# Reading the interface between a nanobody and an AadA domain protein

The target is the adenylyltransferase AadA C-terminal domain-containing protein from Paenibacillus algorifonticola.

Target sequence: MKSILYDVQHASTDIIETPMYISLNLCRVLFYLREGAVSSKKEGGDWGMQALPSEYRPIIQHCLNEYSGSEDSTALNREKLTDFADYMLSEINKINRIAMD

Starting nanobody, numbered sequentially rather than by an antibody scheme: QVQLVESGGGLVQPGGSLRLSCAASRSIADFDLYGWYRQAPGKERESVASHFFGGMTFYADSVKGRFTISRDNAKNTVYLQMNSLKPEDTAVYYCTTVEDEDDTVSWGQGTQVTVSS

This is the structural model for those sequences.
Amino acid sequence: MKSILYDVQHASTDIIETPMYISLNLCRVLFYLREGAVSSKKEGGDWGMQALPSEYRPIIQHCLNEYSGSEDSTALNREKLTDFADYMLSEINKINRIAMD
Amino acid sequence: QVQLVESGGGLVQPGGSLRLSCAASRSIADFDLYGWYRQAPGKERESVASHFFGGMTFYADSVKGRFTISRDNAKNTVYLQMNSLKPEDTAVYYCTTVEDEDDTVSWGQGTQVTVSS
Repeated sequence: MKSILYDVQHASTDIIETPMYISLNLCRVLFYLREGAVSSKKEGGDWGMQALPSEYRPIIQHCLNEYSGSEDSTALNREKLTDFADYMLSEINKINRIAMD
Repeated sequence: QVQLVESGGGLVQPGGSLRLSCAASRSIADFDLYGWYRQAPGKERESVASHFFGGMTFYADSVKGRFTISRDNAKNTVYLQMNSLKPEDTAVYYCTTVEDEDDTVSWGQGTQVTVSS
């Protein structure tokens, strides 16, 4: 029973074990911080496909496919997942370090 | 399935105040993220104010300093205090939240706010 806040705090280690869950929740958090959006994981991922650097689209699309139950045989690279988590935490911290109480 | 019911809308003169309420069918302390959106005729729905549990409160630039989101856990209710209302605040206001692990977004039916002389 993890909160969104817990997912952010542990993303760099957890994204390897549960990439779909962590990746989409990072998108939800950044969507909220930038736009005040109250969003589902699906909506967060959809926003991320449009708003984030294109190099992360394959990760986000894979996670969206898994979330919806669609087959996706793409193997996610551990190094790319770590890069994504680092990028997202950096963006979140630019905004949220003032708000993480 | 959480049910959200908004109330408190109405007709008010510019410079006036209204307090919107959003009664939830279960505890709002269980929600990580909740807030208020509005939609004016012919425009897209926009986020007005929201709260990330354990985090900061968001306000749209157009309402900062005039609107305040708050909650009363005992009454299971979220509020939007709207002061110094302007005609451009005229819209249907919707309460929304995301349920915990199921990732289900819930919306109220909306309450009309009209700011007019």

Every structure and binding outcome here is a computed prediction, and none has been measured in an assay.

## The middle of CDR3

Does the swap E101K in the binder tend to improve binding or spoil it? It is predicted to do neither. Neither glutamate nor lysine makes a lasting contact with the target, so reversing the charge probably has little to act on. The starting design remains the template, the best design so far, on which each round builds.

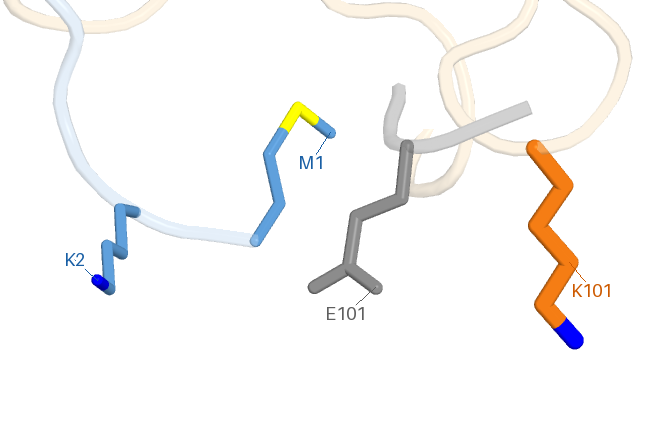
Binder swap E101K, with the old side chain in gray, the new one in orange, and target residues M1 and K2 in blue. In every panel, a dashed line is a polar contact in that particular model; the description keeps to bonds found in a majority of the models.

Would E101R be preferred over the template? No, their predicted binding is about the same. Arginine offers more hydrogen-bond donors than lysine, but it too finds no regular partner on the target.

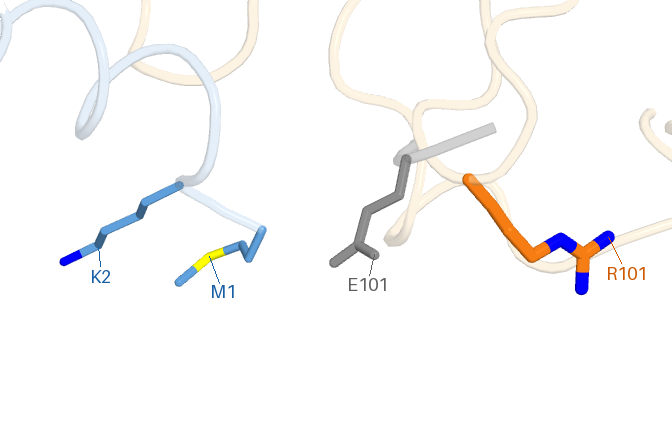
E101R, shown with target M1 and K2.

## CDR2 and CDR3 against the target

Is it correct to say that M56L/D102T outperforms the template? Yes, it is predicted to bind better, and both swaps carry forward. In CDR2, L56 keeps the hydrogen bond that methionine's backbone makes to target Y32, and adds packing against target N96 and I98. In CDR3, D102 only grazes target Y67, and T102 has no lasting contact.

Nearby, binder D100 gains a salt bridge to target R28, while binder D103 gains a hydrogen bond to the backbone of target K42 and packing against Y67. Either the leucine's packing or a better-seated CDR3 could explain the gain, since the swaps arrive together.

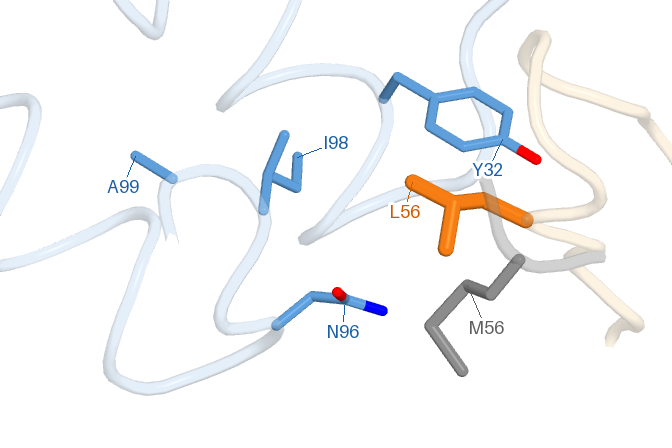
M56L, shown with target Y32, N96, I98 and A99.

Suppose someone claims that S50G/D103I makes a better binder. Do you agree? The prediction disagrees: binding is worse. G50 keeps a backbone hydrogen bond to target Y32, but has no hydroxyl to bond to the backbone of target G36.

The template's D103 packs against target S40, K41 and Y67, forms a salt bridge with K41, and hydrogen-bonds to Y67 and the backbone of K41 and K42. Isoleucine manages only packing against Y67 and a bond from its own backbone to S40. Both swaps remove polar contacts, and gains elsewhere, including a salt bridge from binder D32 to target R28, apparently fail to compensate.

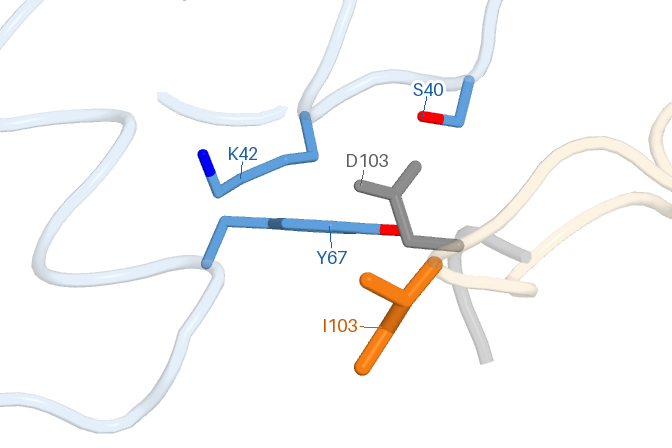
D103I with target S40, K42 and Y67, the old binder laid onto the new pose.

Can you tell whether G55T helps or hurts? It improves predicted binding and joins the template. Glycine at this CDR2 position has no lasting contact, whereas threonine lies against target L5 and Y6 and hydrogen-bonds to the Y6 backbone. With both a methyl and a hydroxyl, it seems suited to this mixed surface.

The pose also shifts. Binder D32 gains salt bridges to target R28 and K41, and framework Y37 gains a hydrogen bond to the backbone of target G36 as framework S47 loses one. The benefit may owe as much to this reseating as to the threonine's own contacts.

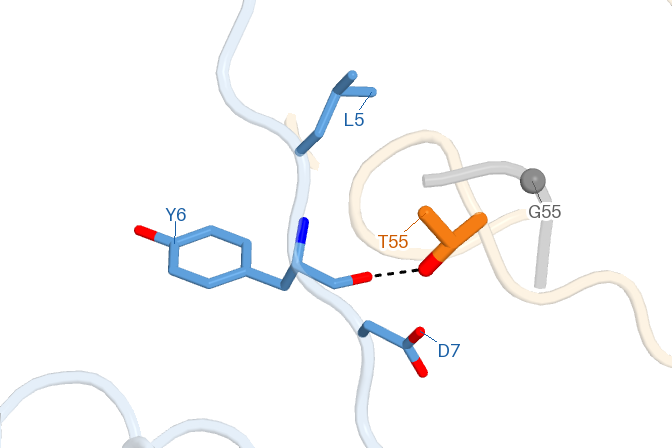
G55T with target L5, Y6 and D7, the old binder laid onto the new pose.

## Around target R28, V38 and K41

Would you choose D32E/D103I over this template? No, it is predicted to bind far worse. In CDR1, glutamate keeps the charge of D32 but loses both salt bridges, instead meeting target S3 and the backbone of I4 in a shifted pose. I103 rests against target K41 with none of the aspartate's hydrogen bonds. We cannot divide the blame, but conserving a charge clearly need not conserve its contacts.

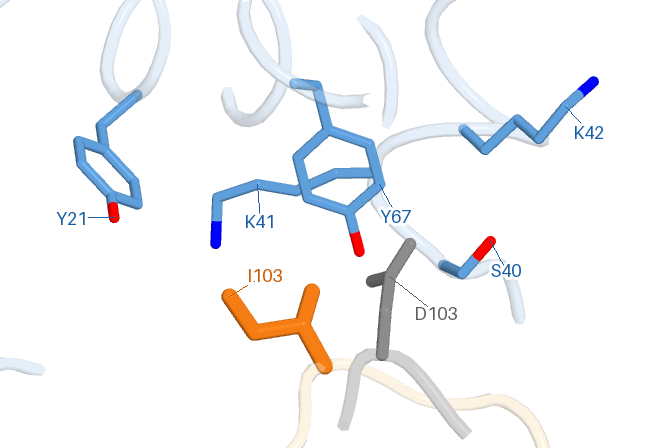
D103I, shown with target Y21, S40, K41, K42 and Y67.

Is it fair to say that D32A/S50Y beats the template? No, its modelled binding falls far short. Alanine loses the salt bridges to target R28 and K41 and gains nothing. At binder position 50, serine both touches and hydrogen-bonds to target Y32, while tyrosine touches target Y32 and V38 without that bond. Binder T55, T96 and V105 also lose packing. Lost charge pairing, added bulk or both may be responsible.

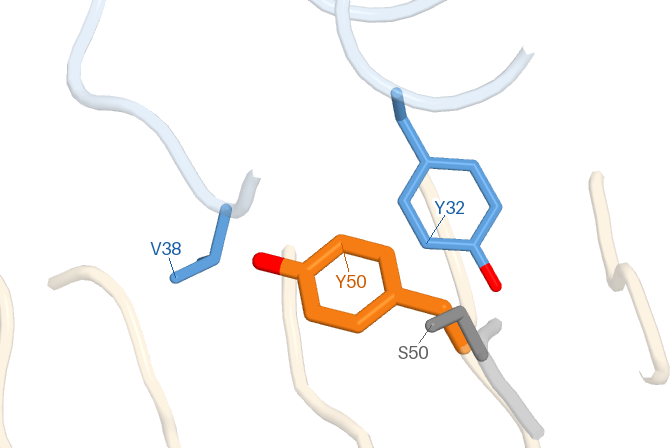
S50Y, shown with target Y32 and V38.

Here is a claim: D103T alone gives a better binder. Agree or disagree? Disagree, since predicted binding is far worse. Threonine merely brushes target S40, and the hydrogen bonds to target K41, K42 and Y67 disappear. Over in CDR2, T55 also loses its hold on target Y6. This round isolates position 103 and suggests that polarity is not enough: a short, branched side chain probably cannot place an acceptor where the target's backbone NH groups need one.

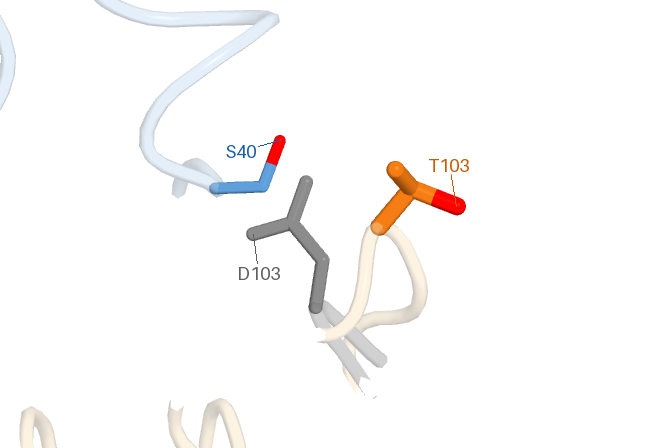
D103T with target S40, the old binder laid onto the new pose.

Does T96I/D103E tend to strengthen binding or weaken it? It weakens predicted binding greatly. In the template's CDR3, T96 sits against target V38 and D103 holds its hydrogen-bond network. Both replacements are larger, but this variant cannot be placed reliably on the target, so there are no new contacts to explain the loss.

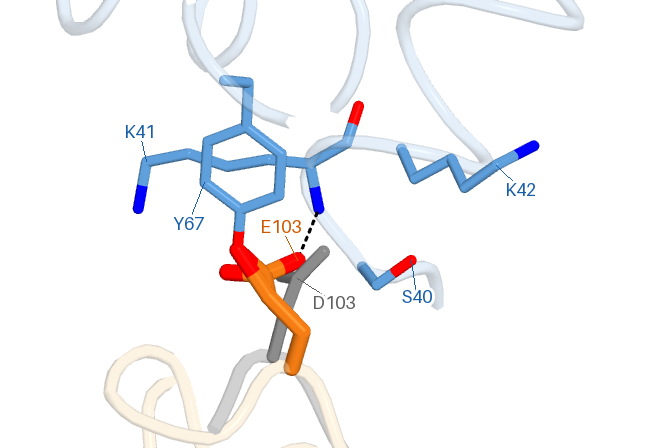
D103E, shown with target S40, K41, K42 and Y67.

Would the binder's L33I be preferred for engaging the target? Yes, it is predicted to bind better and becomes the template. Leucine at this CDR1 position touches target V38, and isoleucine keeps that contact while also reaching target R28. Binder V105 and W107 lose their contact with V38. Since the two side chains are isomers, the advantage is probably one of shape, with branching nearer the backbone fitting better here.

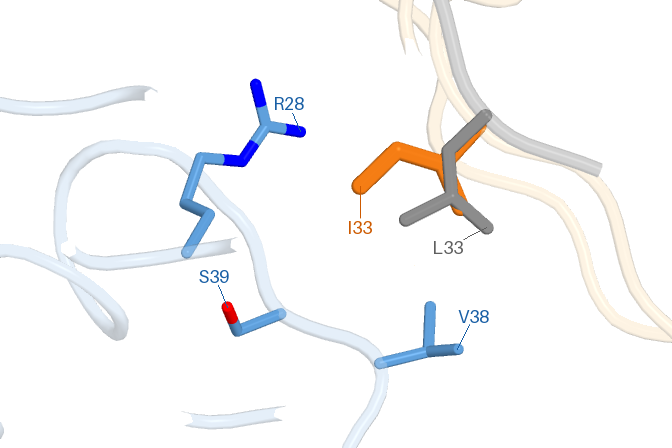
Binder L33I, shown with target R28, V38 and S39.

## The tips of CDR2 and CDR3

Is it correct that D100K outperforms the template? No, computed binding is on par. D100, which by now forms a salt bridge with target K41, gives way to a lysine lying against target L5. Binder F53 gains contact with target V8 as T55 loses target Y6. The salt bridge appears dispensable, or else the new packing offsets its loss.

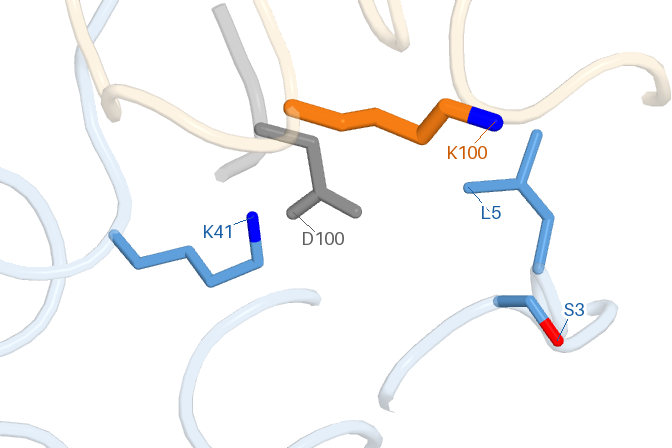
D100K, shown with target S3, L5 and K41.

Would you agree that F53W/T55I makes a better binder? The prediction says it is far worse. Tryptophan covers the same target residues as phenylalanine, N25 and V29, while position 55 moves from target Y6 to D7. The larger ring may fit poorly, or the threonine hydroxyl may be missed, but these modest contact changes do not explain so large a drop.

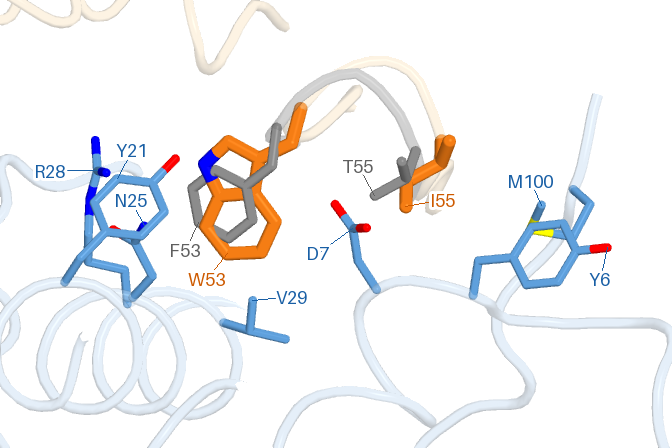
F53W/T55I, shown with target residues including Y6, D7, N25 and V29.

What about E101L: does it improve binding or spoil it? Neither, by prediction, so the template stays. Leucine, like glutamate, has no lasting target contact. Acidic, basic and hydrophobic side chains fare alike here, as we would expect outside the interface.

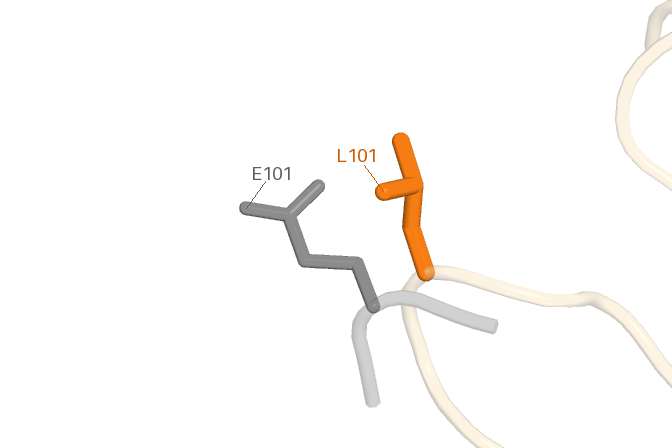
E101L, with no target residue close enough to draw.

Should we prefer G54R to the template? No, neither is predicted to bind better. Arginine reaches target L5, where glycine has no regular partner, and binder F53 adds packing against target V8 and R28. Binder T55, however, loses target Y6. The changes may simply cancel, so added contacts alone are a poor guide.

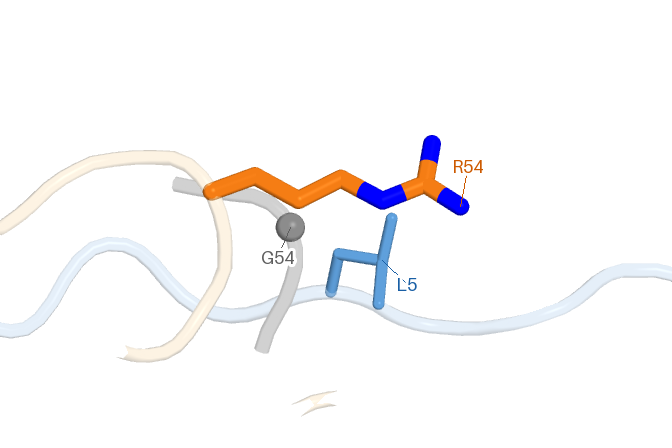
G54R, shown with target L5.

## Around target Y32 and G36

Can we say that F58W/D100Q outperforms the template? No, it is predicted to bind worse. F58 in CDR2 nestles against target V29, Y32, L33 and N96. Tryptophan stays with Y32, adding a backbone hydrogen bond, but trades the others for target E35 and G36. Q100 loses the salt bridge to target K41 and only skims R28.

The pose shifts, and binder D32 loses both salt bridges. Because D100K gives up the K41 bridge without evident cost, the larger ring is the likelier culprit, though this round does not isolate it.

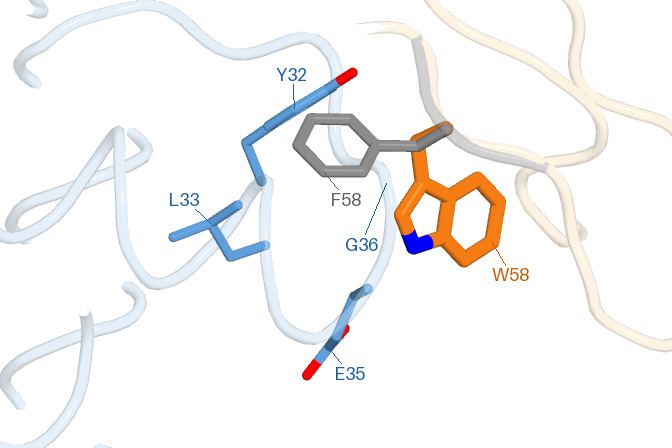
F58W with target Y32, L33, E35 and G36, the old binder laid onto the new pose.

Consider the claim that Y34V improves the binder. Agree or disagree? Disagree, because modelled binding is far worse. Neither residue at this CDR1 position keeps contact with the target, yet the pose shifts. Binder D32 loses target K41, I33 loses target R28, and the bond to target G36 passes from framework Y37 back to S47. The tyrosine plausibly supports the binding loops from within, in a way the smaller valine cannot.

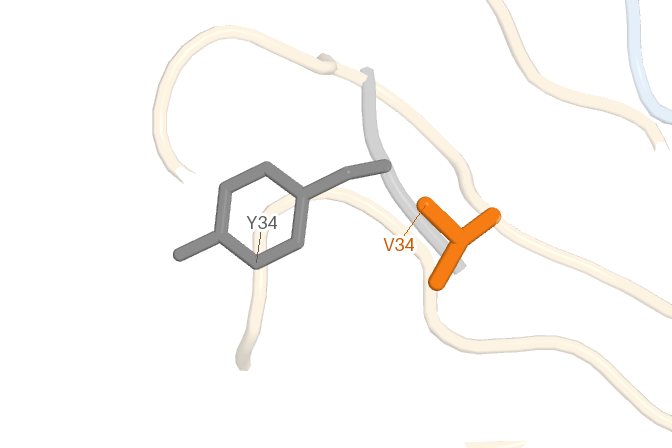
Y34V, with no target residue close enough to draw.

## The flanks of CDR3

Does D103Q tend to help binding or harm it? It seems to do neither in the prediction, and the template keeps D103. Glutamine retains the hydrogen bond to the backbone of target K41 and packing against K41 and Y67. It loses the bonds to target K42 and Y67 but adds one to R28. Set beside threonine and isoleucine, this suggests that reaching the backbone with an acceptor matters more than negative charge. Glutamate might do the same, but we see it only alongside T96I.

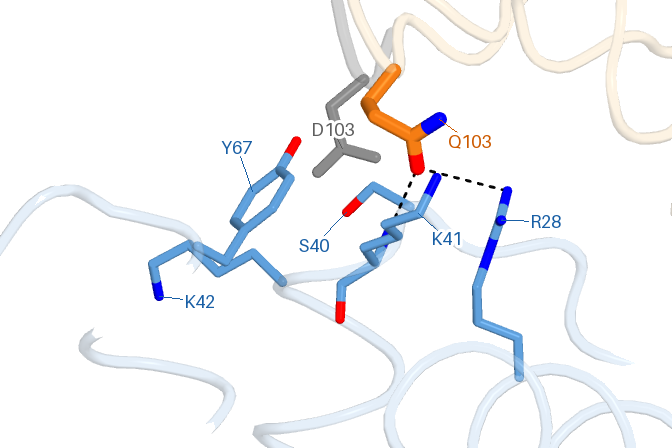
D103Q, shown with target R28, S40, K41, K42 and Y67.

Would T96S be preferred over the template? No, predicted binding is about equal. Without threonine's methyl, serine hardly reaches target V38. Binder I33 also loses V38 and Y37 loses target G36, but binder V105 and W107 come into contact with V38, which may make up the difference.

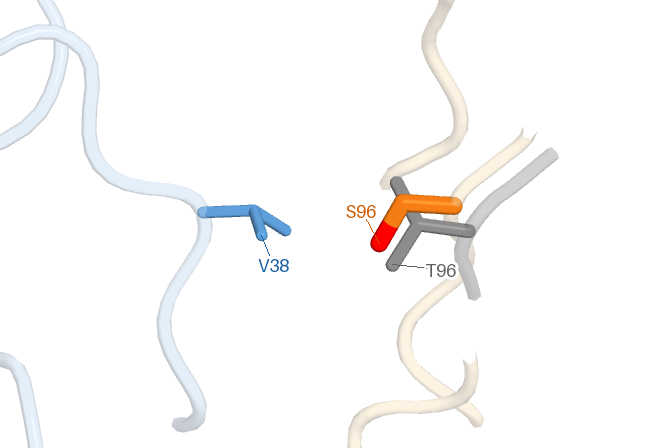
T96S, shown with target V38.

## The whole interface

The best design overall carries L33I/G55T/M56L/D102T. It is predicted to bind far better than the start, with a confidently modelled interface.

Final sequence: QVQLVESGGGLVQPGGSLRLSCAASRSIADFDIYGWYRQAPGKERESVASHFFGTLTFYADSVKGRFTISRDNAKNTVYLQMNSLKPEDTAVYYCTTVEDETDTVSWGQGTQVTVSS

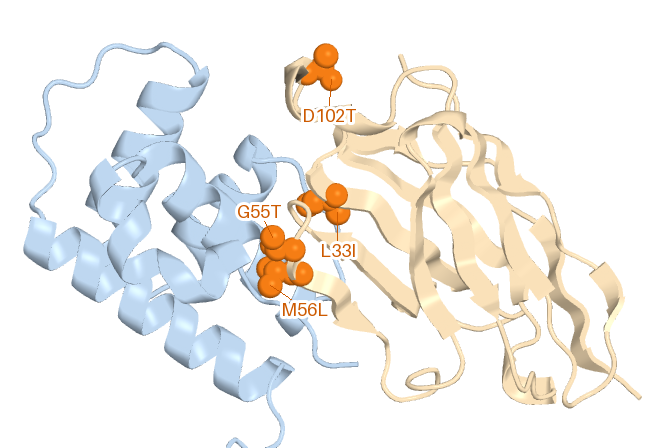
The final complex, with the target in pale blue, the binder in pale orange, and side chains that differ from the start as orange spheres.

So what does this target want from a binder? Around target R28 and K41, the predictions favor aspartate at binder position 32, although it is only ever replaced alongside another swap. At 103 they favor an acceptor that reaches the backbone of target K41, either aspartate or glutamine.

For packing, they favor binder I33 against target R28 and V38, and T55 against target Y6. L56, which arrives together with T102, ends up against target V8. Binder F52, F53 and F58 cover the target helix from N25 to L33, small hydroxyl side chains at binder 47 and 50 meet target Y32, and framework Y37 holds the backbone of target G36 and V38.

The predictions tolerate the single swaps tried at binder positions 54, 96, 100 and 101. They argue against threonine at 103 and against shrinking Y34 to valine, even though it has no lasting target contact. Less certainly, because the evidence comes from paired swaps, they also disfavor isoleucine at 55 or 103, glycine or tyrosine at 50, tryptophan at 53 or 58, and the combination T96I/D103E.